How can a small protein grip a row of helices on which oily side chains lie among polar and charged ones? It has to cover the greasy patches without stranding groups that would rather face water. This was the problem posed by the target, an HPt domain-containing protein from Pseudoalteromonas, for a 65-residue minibinder.

Target sequence: MDVKINQEALFAMQDLLQDQFLPTLEFCLTEFDRLHADLERDFDVNVTDTIRHAHSLKSNAAQFGAESLAQLAREIEHALGQGDSAHALSLKQALPAHISATKEQINKAI

Starting binder: SSPESTEARRAAQRRLLNAIMDKMARQGVEITDEKREEILDYWIDKPMDKTAEEYTEAIERILAQ

Structure prediction before any mutation:
Amino acid sequence: MDVKINQEALFAMQDLLQDQFLPTLEFCLTEFDRLHADLERDFDVNVTDTIRHAHSLKSNAAQFGAESLAQLAREIEHALGQGDSAHALSLKQALPAHISATKEQINKAI
Amino acid sequence: SSPESTEARRAAQRRLLNAIMDKMARQGVEITDEKREEILDYWIDKPMDKTAEEYTEAIERILAQ
Repeated sequence: MDVKINQEALFAMQDLLQDQFLPTLEFCLTEFDRLHADLERDFDVNVTDTIRHAHSLKSNAAQFGAESLAQLAREIEHALGQGDSAHALSLKQALPAHISATKEQINKAI
Repeated sequence: SSPESTEARRAAQRRLLNAIMDKMARQGVEITDEKREEILDYWIDKPMDKTAEEYTEAIERILAQ
């Protein structure tokens, strides 16, 4: 699994937030778990809400430089928007491992 | 979502939006206290669905109105 962190984006966020960086990052990493749980809950139940969760995960991931996680979330969002739930399911199954590895790489980089 | 997670999201959104506007002000962009509150009120209950760069561009559009 190729986890890619955009360190320039991550450090730009650190410079922006200064003493608020760590609490805001901590919230963001918690949001990855919540949004994944929301995806699991709403998948095959409410496609509109599932698309919204994927979009939010994409944006939260990109915000702190979690580039490959953002790309995975974008692909889930796109597959659902095309009605390709089988492809979206396959991508979704990669989320737990990808989120865990992403948190690990972010924590190493800071 | 629970009231606690709603308040955590609102706090994170407020931190981000204020940091962006503080940076814009340091770069010479005029943001009055009234306009800052208008911008915060607009996004405080919306999902955090933008990067800092995207929020900056959206705020610039609001300021240009």

All structures and effects on binding described here came from computational prediction, not from experiment.

At the outset, the binder's first helix laid Ala8, Arg9 and Ala12 against target Phe27, and Ala19, Ile20 and Lys23 against target Leu16. In a binder loop, Lys50 made a backbone hydrogen bond to target Gln63. Each candidate was built on the current lead, initially this design.

The first candidate had aspartate in place of Thr51, a loop residue that grazed target Gln63. It was predicted to underperform the current lead. The aspartate also only grazed Gln63, although binder Met48 settled against target Phe27. A charge with no partner may have been costly here.

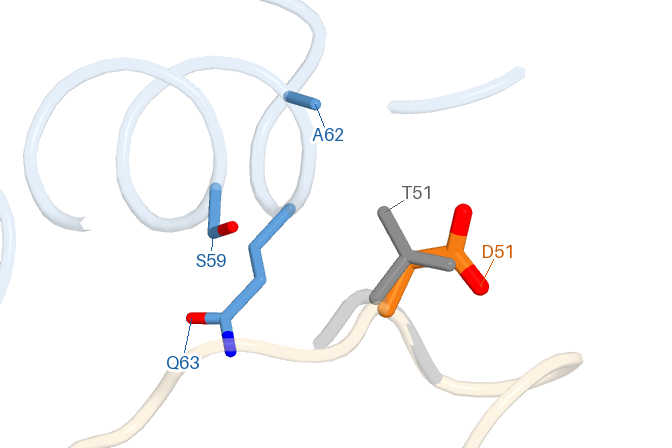
Aspartate in place of Thr51 near target Ser59, Ala62 and Gln63, with the old side chain gray, the new one orange and target residues blue. In every panel, a dashed line is a polar contact in that particular model; the text follows the consensus of the predictions, so the two can differ.

Next came aspartate in place of Thr6, which had no steady contact with the target. Scoring suggested essentially unchanged binding, and the current lead stayed. The aspartate found no partner either, which probably explained the indifference.

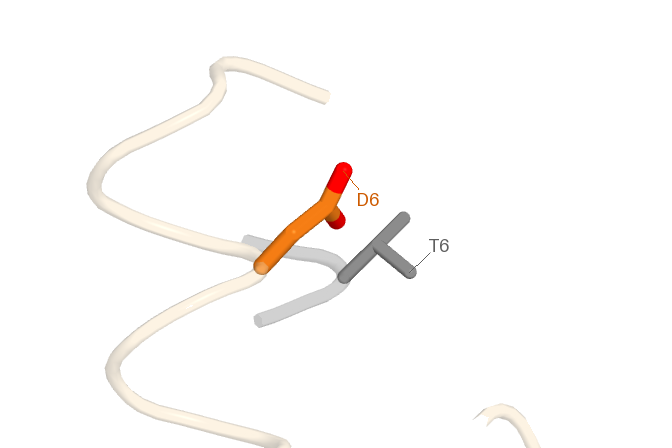
Aspartate in place of Thr6, with no target residue close enough to draw.

Leucine in place of Arg15 altered a residue that rested on target Gln20 and hydrogen-bonded to target Thr24. According to the model, this greatly decreased binding. The binder could no longer be placed reliably, perhaps because leucine lacked the reach and polarity these neighbors called for.

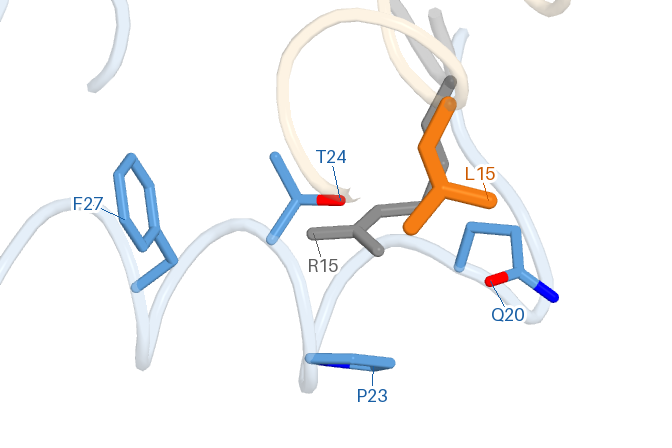
Leucine in place of Arg15, beside target Gln20, Pro23, Thr24 and Phe27.

Alanine in place of Asp49 trimmed a loop residue that brushed target His55 and Ser59. This variant was expected to bind worse, and its position on the target was uncertain. Such light contacts hardly explained the loss, though the aspartate may have helped shape the loop.

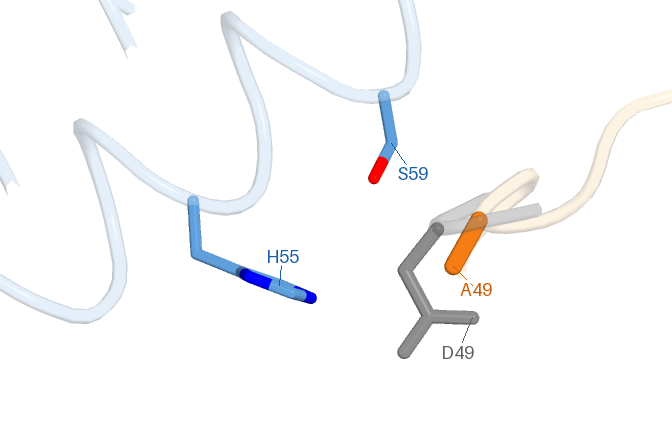
Alanine in place of Asp49, beside target His55 and Ser59.

Another candidate carried phenylalanine in place of both Ala8 and Arg9, which lay against target Phe27. The binder's predicted hold loosened sharply, and no dependable arrangement emerged. Aromatic rings can stack, but adding two may have crowded the target's ring.

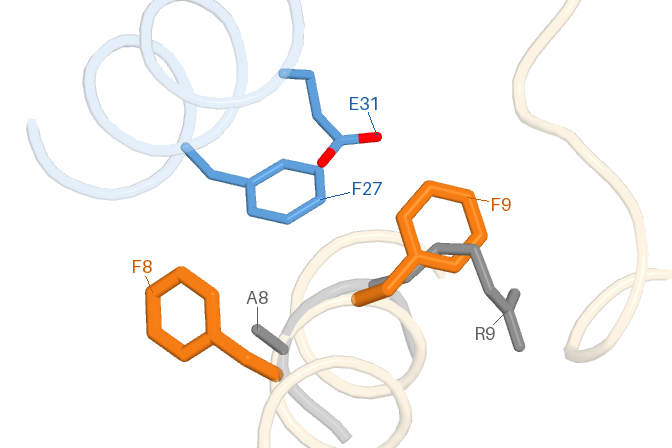
Phenylalanine in place of Ala8 and Arg9, overlaid on the earlier pose, with target Phe27 and Glu31.

Valine in place of Ala12 was paired with glycine in place of Lys23, at positions touching target Phe27 and Leu16, respectively. Modeling suggested a large loss of affinity and left the docking unresolved. Valine's branch may have been obstructive, or glycine may have weakened the helix; the effects could not be separated.

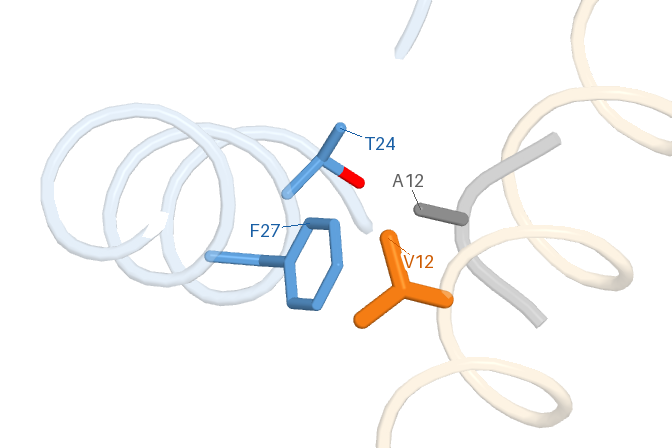
Valine in place of Ala12, beside target Thr24 and Phe27.

Leucine in place of Arg15 returned alongside asparagine in place of Asp49. The arginine had engaged target Gln20 and Thr24, while the aspartate skimmed target His55 and Ser59. The candidate was predicted to fall far short of the current lead and had no trustworthy placement. Since the leucine alone had done likewise, little could be learned about asparagine.

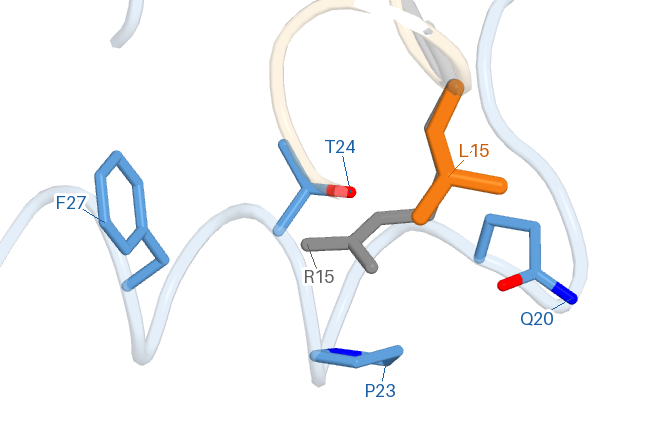
Leucine in place of Arg15, with target Gln20, Pro23, Thr24 and Phe27.

Isoleucine in place of Ala8 and leucine in place of Ala12 enlarged two residues facing target Phe27. The calculation pointed to poorer binding, without a clear geometry. The small alanines plausibly let the helix approach more closely than branched side chains could.

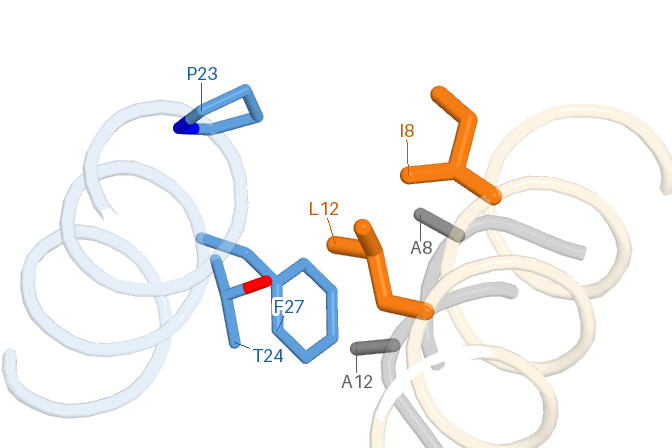
Isoleucine in place of Ala8 and leucine in place of Ala12, near target Pro23, Thr24 and Phe27.

Histidine in place of Arg15 came with isoleucine in place of binder Leu16. The former position contacted target Gln20 and Thr24, the latter target Met13. In the model, binding decreased and the binder's orientation became doubtful. Histidine's shorter reach or isoleucine's branching near the backbone could have been responsible.

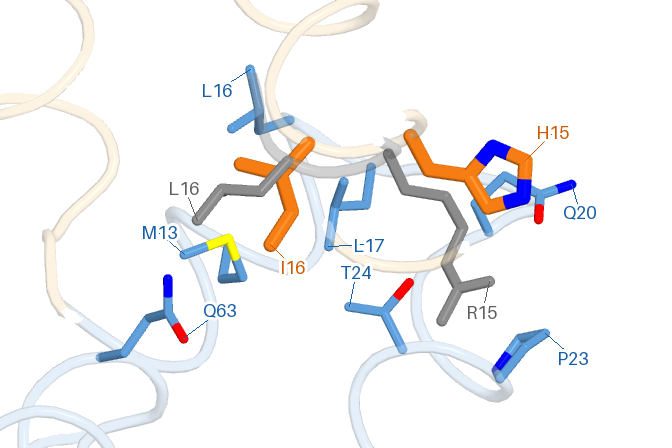
Histidine in place of Arg15 and isoleucine in place of binder Leu16, near target Met13, Leu16, Gln20 and Thr24.

Tyrosine in place of Ala8 changed a single neighbor of target Phe27. The variant was predicted to bind worse and could not be docked with confidence. Standing alone, this replacement gave more direct evidence that position 8 had little room.

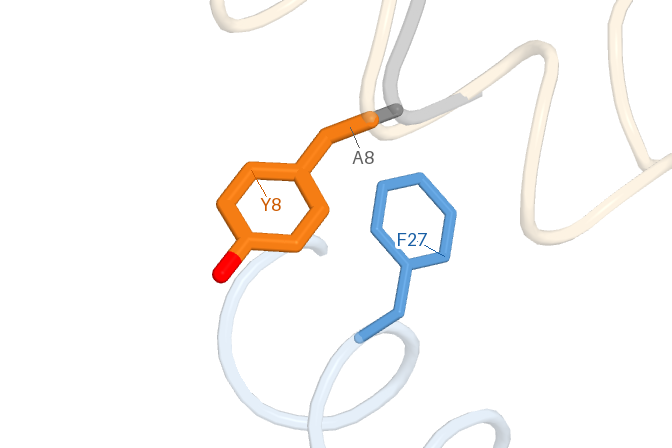
Tyrosine in place of Ala8, beside target Phe27.

Methionine in place of Ile20, which leaned on target Leu16, accompanied glutamine in place of Asp49, at the fringe of target His55 and Ser59. The computed hold became much looser, with no reliable contacts to inspect. Both new side chains were more flexible, but neither could be singled out.

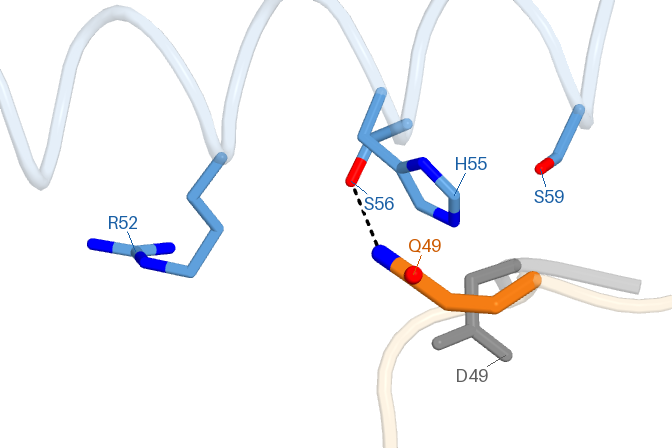
Glutamine in place of Asp49, near target Arg52, His55, Ser56 and Ser59.

Leucine in place of Asp49 put hydrocarbon where the carboxylate had lightly met target His55 and Ser59. Modeling indicated that the binder lost much affinity, and its placement was unsettled. Together with the alanine result, this suggested that the loop preferred a short, acidic residue beside these polar groups.

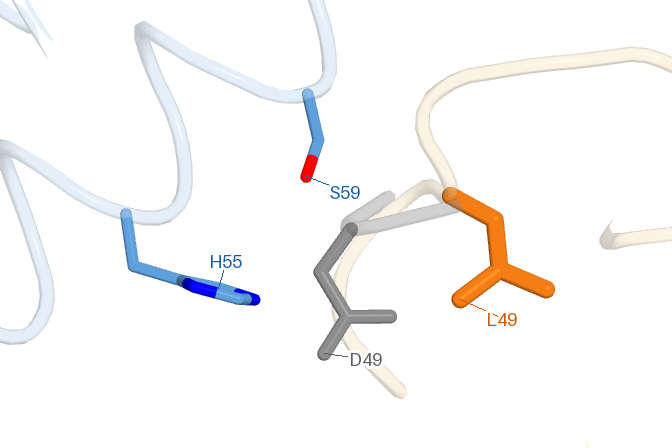
Leucine in place of Asp49, overlaid on the earlier pose, with target His55 and Ser59.

Phenylalanine in place of Met48 changed a loop residue in glancing contact with target Phe27, Ser59, Asn60 and Gln63. The candidate was predicted to outperform the current lead by a wide margin, and replaced it. Phe48 packed against target Phe27 and made a backbone hydrogen bond to target Asn60. Binder Asp49 now rested on target Ser56, and binder Ala52 gained a backbone hydrogen bond to target Gln63. The rigid ring probably seated the whole loop, outweighing the loss of Arg15's bond to target Thr24 and of binder Leu16's contact with target Met13.

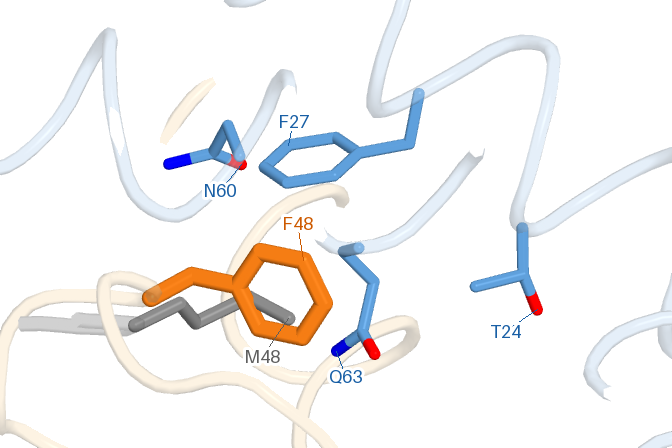
Phenylalanine in place of Met48, among target Thr24, Phe27, Asn60 and Gln63.

With Phe48 carried forward, valine in place of Ala52 altered a residue bonded through its backbone to target Gln63. Scoring suggested about the same binding, so alanine stayed. The valine reached target Leu16, but binder Lys50 lost its backbone bond to Gln63, and the two changes may have cancelled.

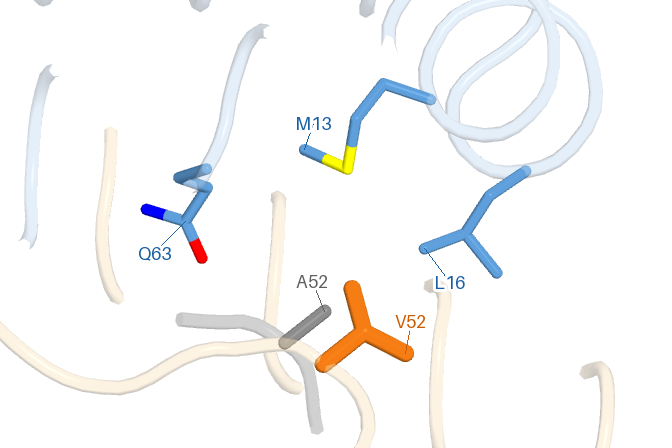
Valine in place of Ala52, near target Met13, Leu16 and Gln63.

Tyrosine in place of Ser5, which had no lasting contact, was combined with isoleucine in place of Thr51, which grazed target Ser59 and Gln63. According to the model, binding increased, and both replacements entered the current lead. Tyr5 lay against target Phe27, Glu31 and Arg34, hydrogen-bonding to the two charged residues, while Ile51 packed against Ser59 and Gln63. A ring tipped with a hydroxyl seemed well suited to its mixed surroundings, but either replacement, or both, could have supplied the gain.

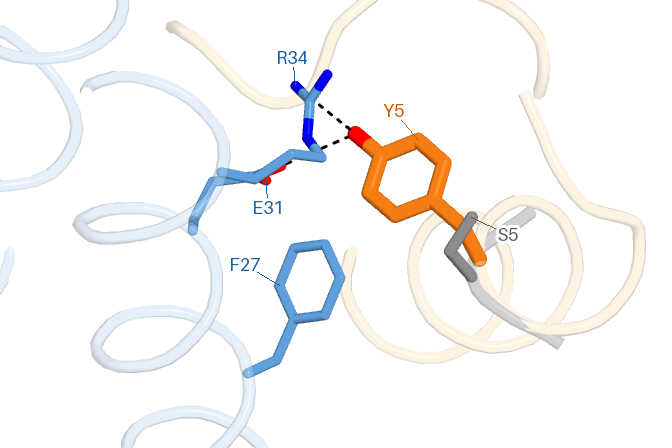
Tyrosine in place of Ser5, beside target Phe27, Glu31 and Arg34.

Tyrosine in place of Lys23, a neighbor of target Leu16, came with leucine in place of Ala52, whose backbone bonded to target Gln63. This variant was expected to bind far worse than the current lead. Tyr23 still touched Leu16, and Leu52 met target Asn60, Gln63 and Phe64. New hydrogen bonds joined binder Asp49 to target Ser56, and binder Glu53 to target His55 and Ser59. However, binder Ala19 left target Leu16, and the backbone bonds from Phe48 to target Asn60 and from Asp49 to target Ser59 disappeared. The added bulk apparently shifted the binder into a poorer fit despite the fresh contacts.

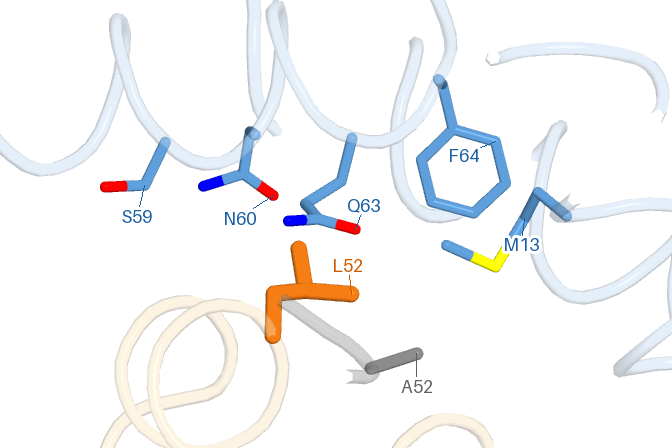
Leucine in place of Ala52, with the earlier binder overlaid on the new pose, near target Met13, Ser59, Asn60, Gln63 and Phe64.

Leucine in place of Tyr5 and glycine in place of Ala8 changed two residues on target Phe27, the tyrosine also bonding to target Glu31 and Arg34. The predicted hold loosened greatly. Leu5 kept only a contact with Arg34, and Gly8 scarcely reached Phe27. Lost hydrogen bonds and thinner cover over the target's ring were both plausible causes.

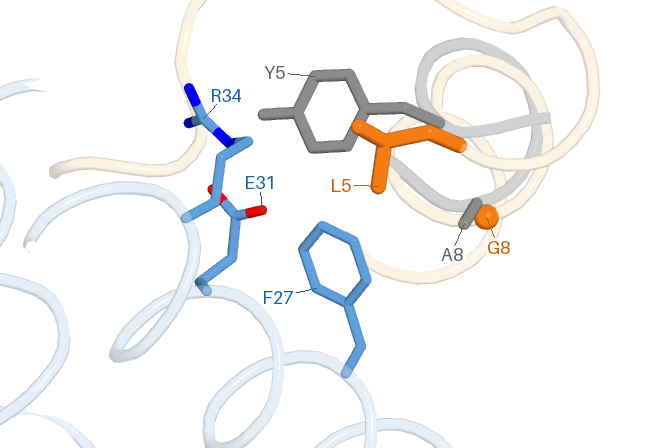
Leucine in place of Tyr5 and glycine in place of Ala8, near target Phe27, Glu31 and Arg34.

The best design overall carried tyrosine in place of Ser5, phenylalanine in place of Met48 and isoleucine in place of Thr51. It was predicted to bind far better than the start, with a confidently modeled interface.

Final binder: SSPEYTEARRAAQRRLLNAIMDKMARQGVEITDEKREEILDYWIDKPFDKIAEEYTEAIERILAQ

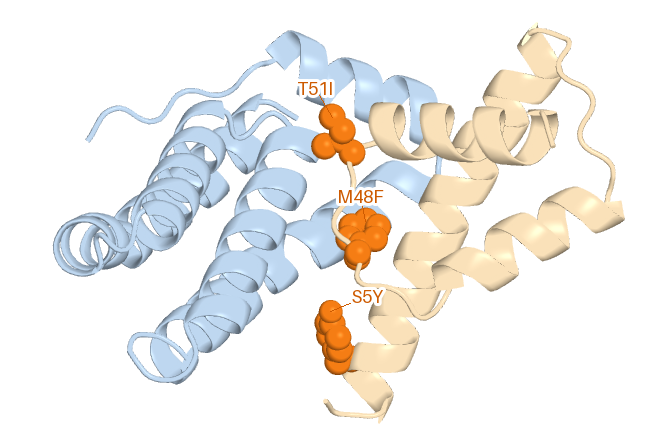
The final complex, with the target pale blue, the binder pale orange and the replaced side chains as orange spheres.

The predictions favored a binder that surrounded target Phe27, with an aromatic ring at position 48, the clearest single gain, alongside Arg9 and small alanines at 8 and 12. As a pair, they also favored tyrosine at 5, bonding to target Glu31 and Arg34, and hydrophobic isoleucine at 51. They preferred a long, polar arginine at 15 and a short, acidic aspartate at 49. Binder Ala19 and Lys23 covered target Leu16, while the backbone from 48 to 52 bonded to target Ser59, Asn60 and Gln63. They disfavored bulk at 8, leucine at 15, nonpolar residues at 49 and aspartate at 51. Larger residues at 12, glycine in the first helix and added bulk at 23 and 52 together also looked worth avoiding, although that evidence came only from combined replacements.